Biochemist: The target is a BIG2 domain-containing protein from a Deltaproteobacteria bacterium: MVPTLLWLALSGLAGCGDNEPPAPDRIALAPSILRVAAGASLEVAASYVGVDHTLTAATDVTWSIGDAVIAMVTPGAAGHATIRGIDAGTTTVTVAGQGIADAFTVTVTGP

The starting nanobody, numbered sequentially rather than by an antibody scheme, is: DVQLQASGGGSVQAGGSLRLSCVASQNVSSFFALGWYRQVPGSQRERVALILQDIIVYAGSVEGRFTISRDNAKNSIYLQMNNLKPEDSAVYYCRALQTGEYWGQGTQVTVSS

Predicted starting complex, target first:
């Protein structure tokens, strides 16, 4: 949208007239494969990936889950969360910050 | 280590009511998920009702008839079952999730037509 394009245009002139960092290109999670057994937990960490492929800690993201009967997500320390398996199936976790959002498949395995 | 003790099952005629109880050996407010599952012989356990932190979810077949609740003072969860049908006959198990997964021993519910 217009505000996002304005940010990108201004950020190309480092230190000149604009103190806002460029908007990130996407969000990445570690681990990148979200697989957890029912009744178990998986720790995840979010990073912003810039258009130059640099990573920075995504300390300001929010987390949401698609189907809460499959898995839950509980935010922890800034940029971290715990994904907890409920029942076998697949759902998504959505991670959002700095005007972008990305969705990641969560697979909960049965006993 | 967490122990769950389920009780309150029995035999009732269709249209009747039962209340299942499950007592935990530690504070039920410490679990991120609490629920009831049921199983008939030869089938896998199926989800009946869950308390997931701040939401409650029911299986479609029991919605409007069953109510799950929690009493932190008694370290208990309950399943109020109204308008029971023969299809509700099963062994009912309570489940709790914290650092691990814990199951009660089960309580038999038998609904006769």
């Amino acid at each position: 949208m217009v505000p996002t394009l304005l940010w990108l245009a201004l950020s190309g002139l480092a230190g000149c007239g604009d103190n806002e960092p460029p908007a990130p290109d996407r969000i990445a999670l570690a681990p990148s494969i979200l697989r957890v057994a029912a009744g178990a937990s998986l720790e995840v960490a979010a990073s912003y990936v810039g258009v130059d492929h640099t990573l920075t800690a995504a300390t300001d993201v929010t987390w949401s889950i698609g189907d809460a009967v499959i898995a839950m997500v509980t935010p922890g320390a800034a940029g971290h969360a715990t994904i907890r398996g409920i029942d076998a199936g697949t759902t998504t976790v959505t991670v959002a910050g700095q005007g972008i959002a990305d969705a990641f498949t969560v697979t909960v395995t049965g006993p | 280590d967490v122990q769950l003790q389920a009780s309150g099952g029995g035999s009732v005629q269709a249209g009747g009511s039962l209340r299942l109880s499950c007592v935990a050996s530690q504070n039920v407010s410490s679990f991120f998920a609490l629920g009831w599952y049921r199983q008939v012989p030869g089938s896998q356990r199926e989800r009946v009702a869950l308390i997931l932190q701040d939401i409650i979810v029911y299986a479609g077949s029991v919605e409007g008839r069953f109510t799950i609740s929690r009493d932190n003072a008694k370290n208990s969860i309950y399943l109020q079952m109204n308008n029971l049908k023969p299809e509700d006959s099963a062994v009912y198990y309570c489940r709790a999730l914290q650092t691990g997964e814990y199951w009660g021993q089960g309580t038999q519910v038998t609904v006769s037509s």

Structural biologist: Every structure and binding outcome here is a computer prediction, not a measurement.

Biochemist: The first step is L52G, in the nanobody's CDR2. What happens?

Structural biologist: Predicted affinity decreases, so the starting design remains our template. L52 lies against the target's A68, V69 and I86, while glycine keeps no lasting contact. The binder's L50 picks up I86, but its F32 loses that residue. Removing the leucine probably leaves this hydrophobic patch poorly covered.

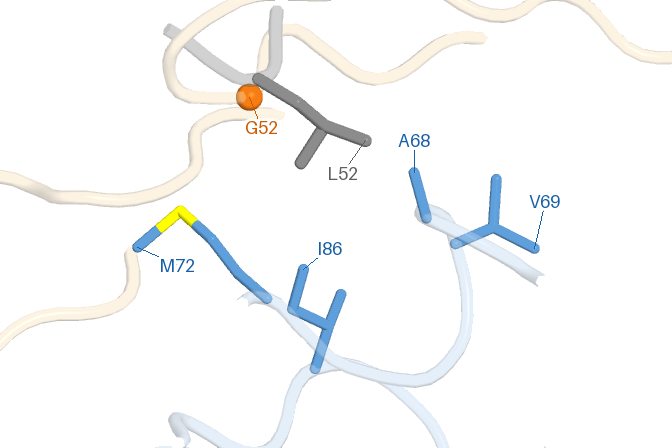
L52G beside target A68, V69, M72 and I86, with the old side chain gray, the new one orange and target residues blue. Here and below, any dashes link polar atoms that lie close in one sampled model; some don't hold up in repeat predictions, and the text doesn't count them.

Biochemist: What about L52K together with L97Y in CDR3?

Structural biologist: Predicted binding is greatly reduced, and the template stays. Both leucines touch the target's I86, and L97 also meets G39. The variant cannot be placed reliably on the target. Lysine may bring charge into a nonpolar patch, and tyrosine may be too bulky, but their effects cannot be separated.

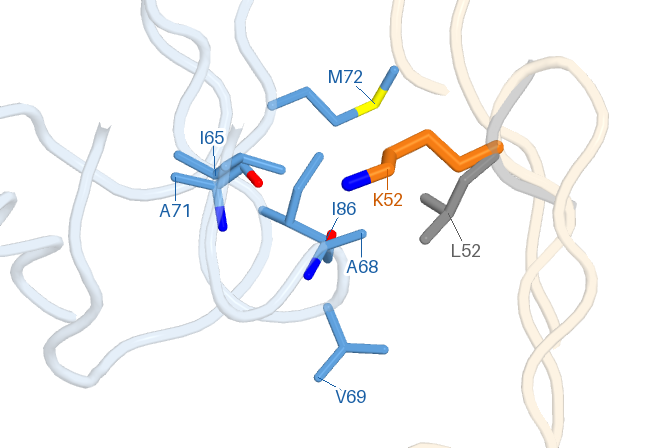
L52K laid onto the earlier design's pose, near target A68, V69, M72 and I86.

Biochemist: And R95M, in CDR3?

Structural biologist: That is expected to reduce affinity sharply, so we keep arginine. R95 forms a salt bridge with the target's D87 and a hydrogen bond to the backbone of I86. Methionine can replace neither, which plausibly explains why no dependable binding arrangement emerges.

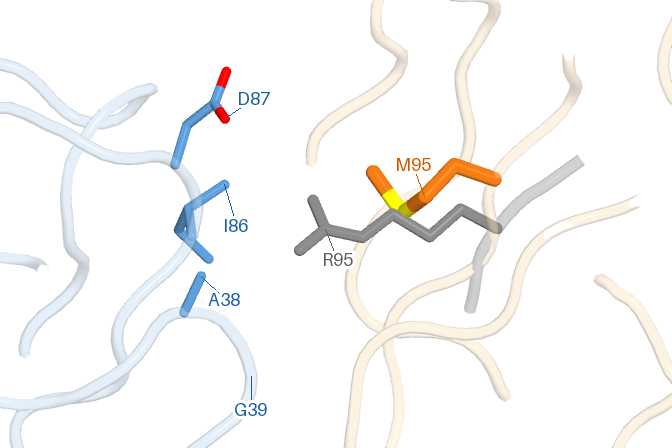
R95M with target I86 and D87.

Biochemist: How does F32V in CDR1 fare with E101T in CDR3?

Structural biologist: Predicted affinity falls steeply, and neither mutation is kept. F32 rests on the target's M72, R84 and I86, whereas E101 only grazes A38 and G39. The variant's position is uncertain. Losing the broad aromatic ring seems the likelier cause, though the pair doesn't establish that.

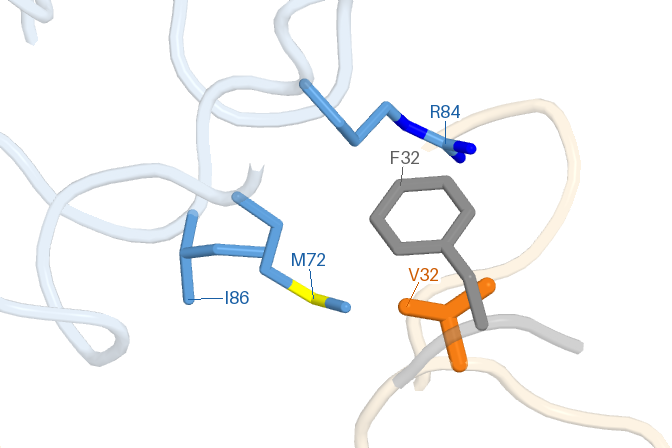
F32V with target M72, R84 and I86.

Biochemist: Next is V57F in CDR2, with Q98R in CDR3.

Structural biologist: Predicted binding is improved, and both enter the template. V57 touches the target's V69, and the larger phenylalanine reaches A68 too. Q98 has no persistent contact, and arginine merely brushes G39, but the binder's G100 gains a backbone hydrogen bond with G39. Either wider nonpolar coverage or a better seated CDR3 could be responsible.

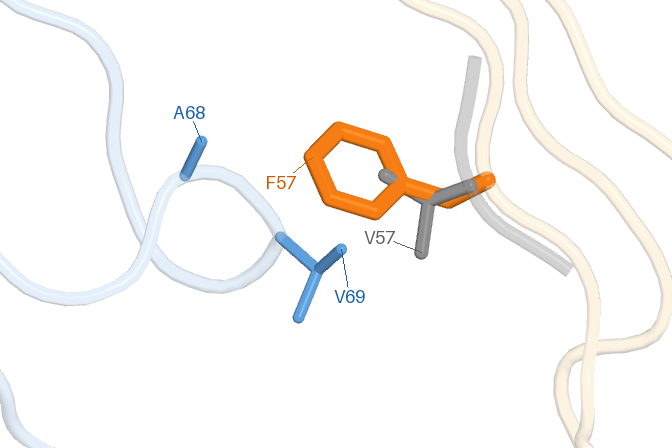
V57F with target A68 and V69.

Biochemist: What do Q53G in CDR2 and E101I do on that template?

Structural biologist: Predicted affinity increases, so both are carried forward. Glycine gives up most of Q53's contact with the target's M72. Meanwhile E101, which in this template lies against P111, becomes an isoleucine touching both P111 and A38. A hydrophobic side chain plausibly suits those nonpolar neighbours better than a carboxylate, although neither mutation is assessed alone.

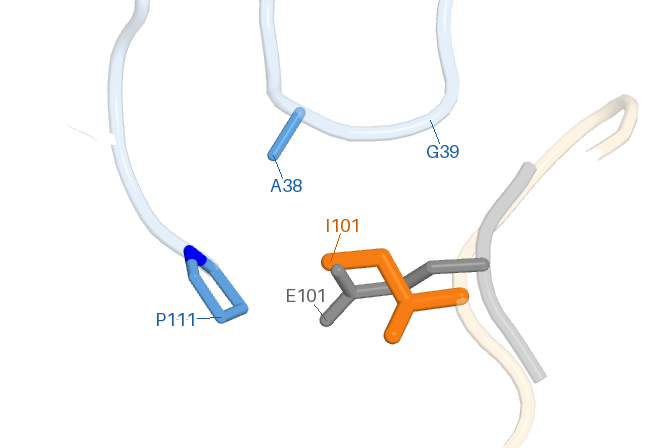
E101I with target A38, G39 and P111.

Biochemist: Then R98D with G100A, both in CDR3?

Structural biologist: The pair is expected to reduce affinity substantially and is dropped. Where R98 skims the target's G39, D98 makes a hydrogen bond to R84 involving backbone atoms. However, A100 loses glycine's backbone bond with G39, the binder's F32 leaves G39, and its L52 leaves V69. The new bond apparently cannot offset those losses.

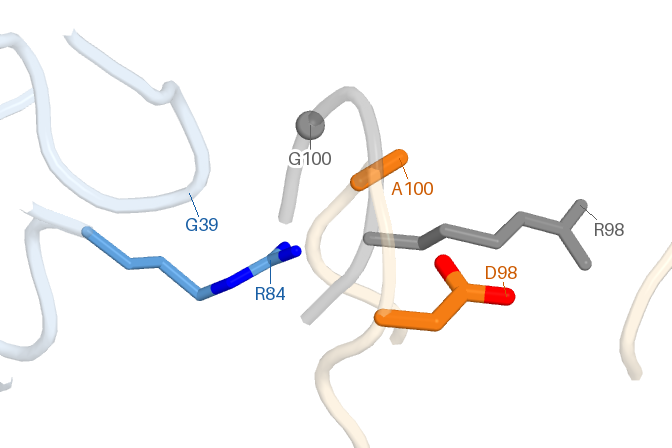
R98D and G100A with target G39 and R84.

Biochemist: What does G100A do alone?

Structural biologist: Predicted binding is reduced, and glycine stays. Again the backbone hydrogen bond with the target's G39 gives way to a glancing contact. Even a methyl group may obstruct the close approach or disfavor the loop shape it needs. The drop is smaller than for the pair, suggesting that R98D adds a cost of its own there.

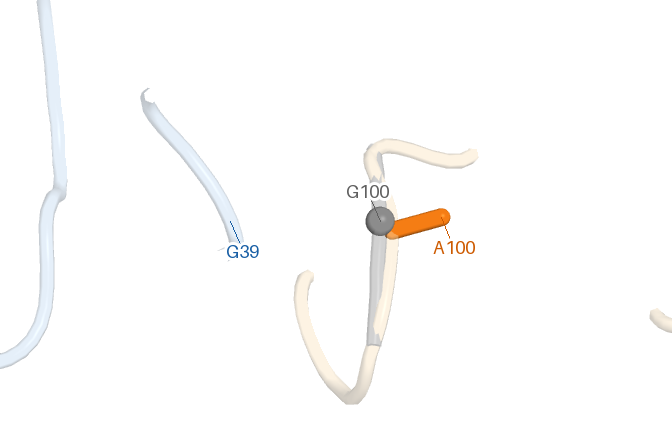
G100A with target G39.

Biochemist: How about G53E and I101R?

Structural biologist: There is a large decrease in predicted affinity, leaving the template as it is. G53 scarcely meets the target's M72, and I101 covers A38 and P111. The variant has no trustworthy placement. Both mutations put charge beside nonpolar residues, which may be the trouble, but either could dominate.

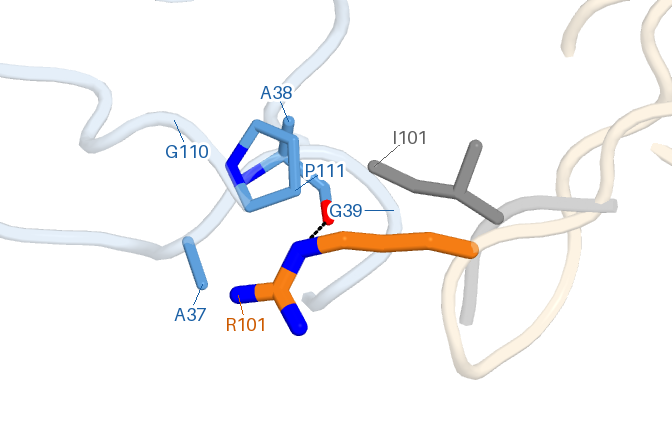
I101R with target A38, G39 and P111.

Biochemist: And T99G, in CDR3?

Structural biologist: This is expected to enhance affinity, and it joins the template. T99 makes only marginal contact with the target's G39, whereas G99 forms a backbone hydrogen bond with it. The binder's L52 also gains contact with M72. Removing a branched side chain probably lets the loop settle closer, so that both G99 and G100 pair with the target's main chain.

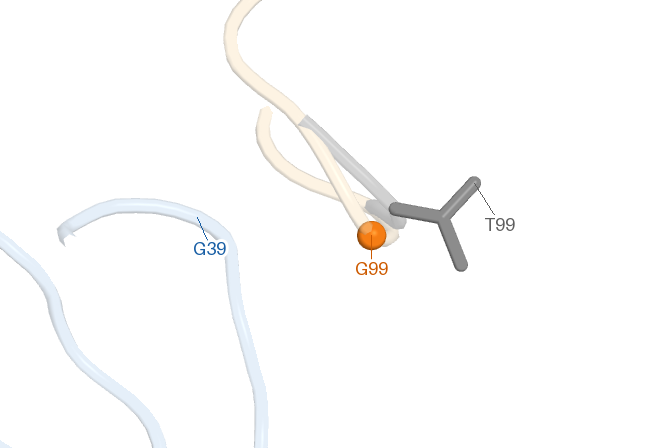
T99G with target G39.

Biochemist: What happens with F32I?

Structural biologist: Predicted affinity drops a long way, so phenylalanine stays. In this template F32 touches the target's G39, R84 and I86, while isoleucine touches M72 and R84. The binder's G99 and G100 both lose their backbone bonds with G39. I infer that the ring helps position CDR3, a job that hydrophobicity alone doesn't do.

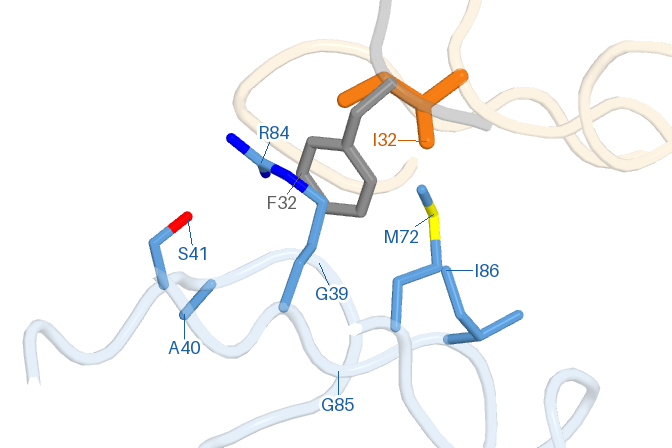
F32I with target G39, M72, R84 and I86.

Biochemist: What about F32L, combined with L50I in CDR2?

Structural biologist: Predicted binding is much reduced, and we keep neither. F32 normally spans the target's G39, R84 and I86, and L50 sits against V69, but this variant finds no convincing pose. Leucine lacks the flat ring, and isoleucine branches closer to the backbone, so either could spoil the fit.

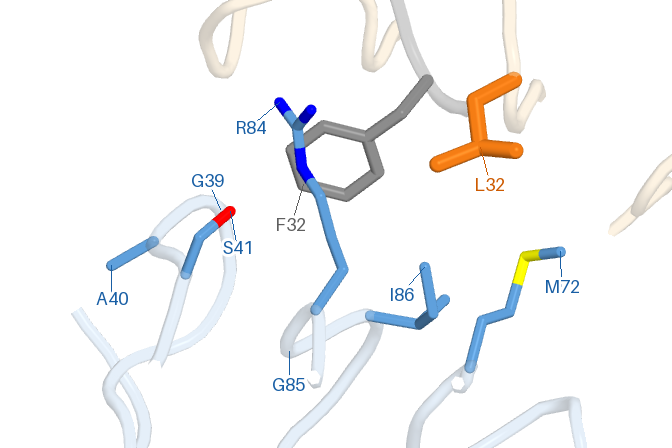
F32L with target G39, M72, R84 and I86.

Biochemist: Next comes L50W with G100I.

Structural biologist: Together they are expected to reduce affinity severely, and the template holds. L50's contact with the target's V69 and G100's bond with G39 have no reliable counterparts, because the modelled complex is uncertain. Since even alanine is unfavorable at 100, isoleucine is suspect. Tryptophan might also crowd V69, but that remains a guess.

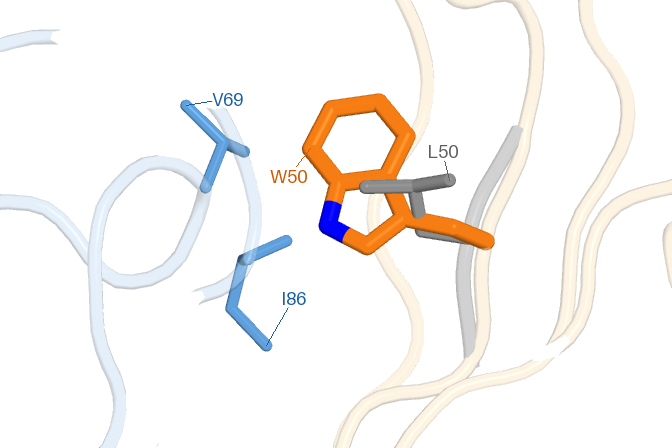
L50W laid onto the earlier design's pose, near target V69 and I86.

Biochemist: And L52T with R98V?

Structural biologist: Predicted affinity decreases greatly, so both are set aside. L52 reaches the target's A68, V69, M72 and I86, and threonine retains only I86. V98 brushes G39 much as arginine does. The binder's F32 gains M72 and its I55 gains A68, apparently without making up the difference. The contacts point toward the shorter, more polar threonine, though R98V may contribute.

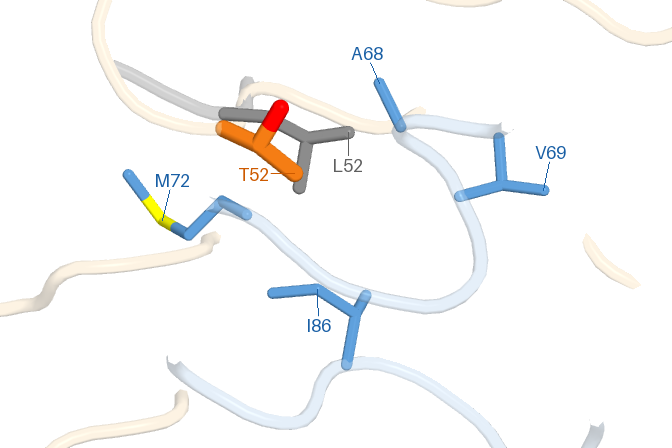
L52T with target A68, V69, M72 and I86.

Biochemist: What does R95H give?

Structural biologist: It gives a steep fall in predicted affinity, and R95 remains. No credible bound arrangement emerges. Histidine can form hydrogen bonds, but it is shorter and mostly uncharged at neutral pH. It probably cannot reproduce arginine's combined hold on the target's D87 and the I86 backbone.

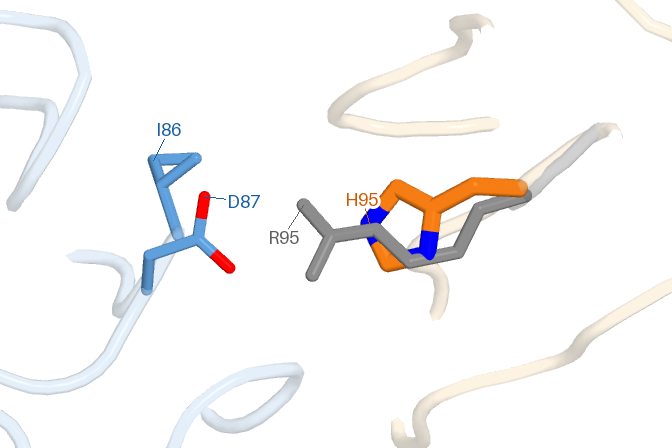
R95H laid onto the earlier design's pose, near target I86 and D87.

Biochemist: How does F32W do alongside R95M?

Structural biologist: Predicted binding is strongly reduced, so the template is unchanged. Without a reliable pose, neither F32's contacts with the target's G39, R84 and I86 nor R95's bonds to I86 and D87 can be traced. R95M is already very costly alone in the starting design, so this says little about tryptophan at 32.

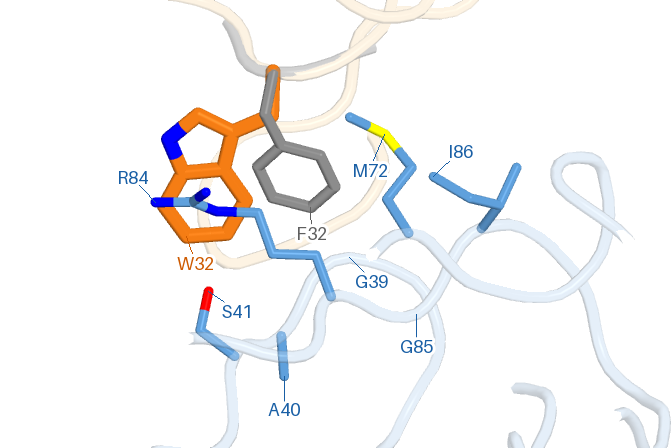
F32W laid onto the earlier design's pose, near target G39, M72, R84 and I86.

Biochemist: And R95W with G100L?

Structural biologist: We expect a major reduction in affinity, and neither is adopted. The variant's placement is unresolved. Tryptophan cannot supply R95's salt bridge with the target's D87, and leucine adds bulk where G100 bonds to G39. Both fit the earlier losses at these positions, though their shares are unknown.

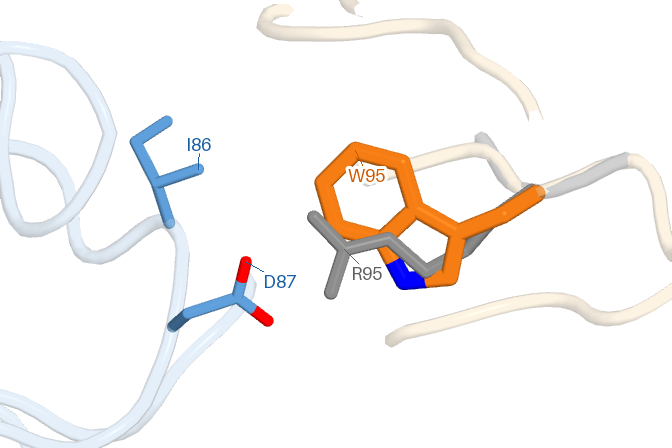
R95W laid onto the earlier design's pose, near target I86 and D87.

Biochemist: What about F32S and L52Y?

Structural biologist: Predicted affinity is far lower, and the template stands. The model cannot settle on a complex. Serine removes the ring that meets the target's G39, R84 and I86, while tyrosine puts a larger, hydroxyl-bearing group where leucine fits among A68, V69, M72 and I86. Either change could be disruptive.

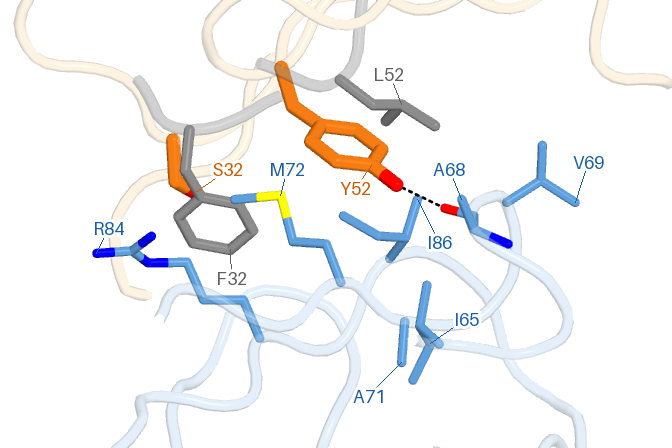
L52Y and F32S with target A68, V69, M72, R84 and I86.

Biochemist: Which design comes out best overall?

Structural biologist: The one carrying Q53G, V57F, Q98R, T99G and E101I, which has a confidently modelled interface and much better predicted binding than the start: DVQLQASGGGSVQAGGSLRLSCVASQNVSSFFALGWYRQVPGSQRERVALILGDIIFYAGSVEGRFTISRDNAKNSIYLQMNNLKPEDSAVYYCRALRGGIYWGQGTQVTVSS

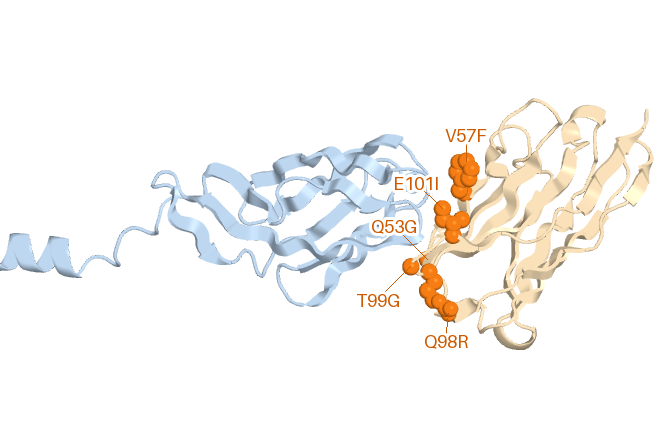
The final complex, with the target pale blue, the binder pale orange and side chains that differ from the start as orange spheres.

Biochemist: So what does this target want from a binder?

Structural biologist: The predictions favor polar anchoring at the target's D87, next to closely fitted hydrophobic contacts. The binder's R95 pairs with D87 and the I86 backbone. Framework R47 adds a salt bridge and Y37 a hydrogen bond to D87, though neither is varied here.

On the binder, they favor phenylalanine at 32 against the target's G39, R84 and I86, and leucine at 52 across A68, V69, M72 and I86. The binder's L50 and F57 cover V69, its L97 meets G39 and I86, and its I101 meets A38 and P111, although the evidence for those choices comes from paired mutations. Glycines at 99 and 100 appear to let CDR3 bond to the backbone of the target's G39.

The predictions argue against replacing R95, putting smaller or aliphatic residues at 32, shortening L52, or adding side chains at 99 and 100. More tentatively, they also disfavor new charges beside the target's nonpolar patches.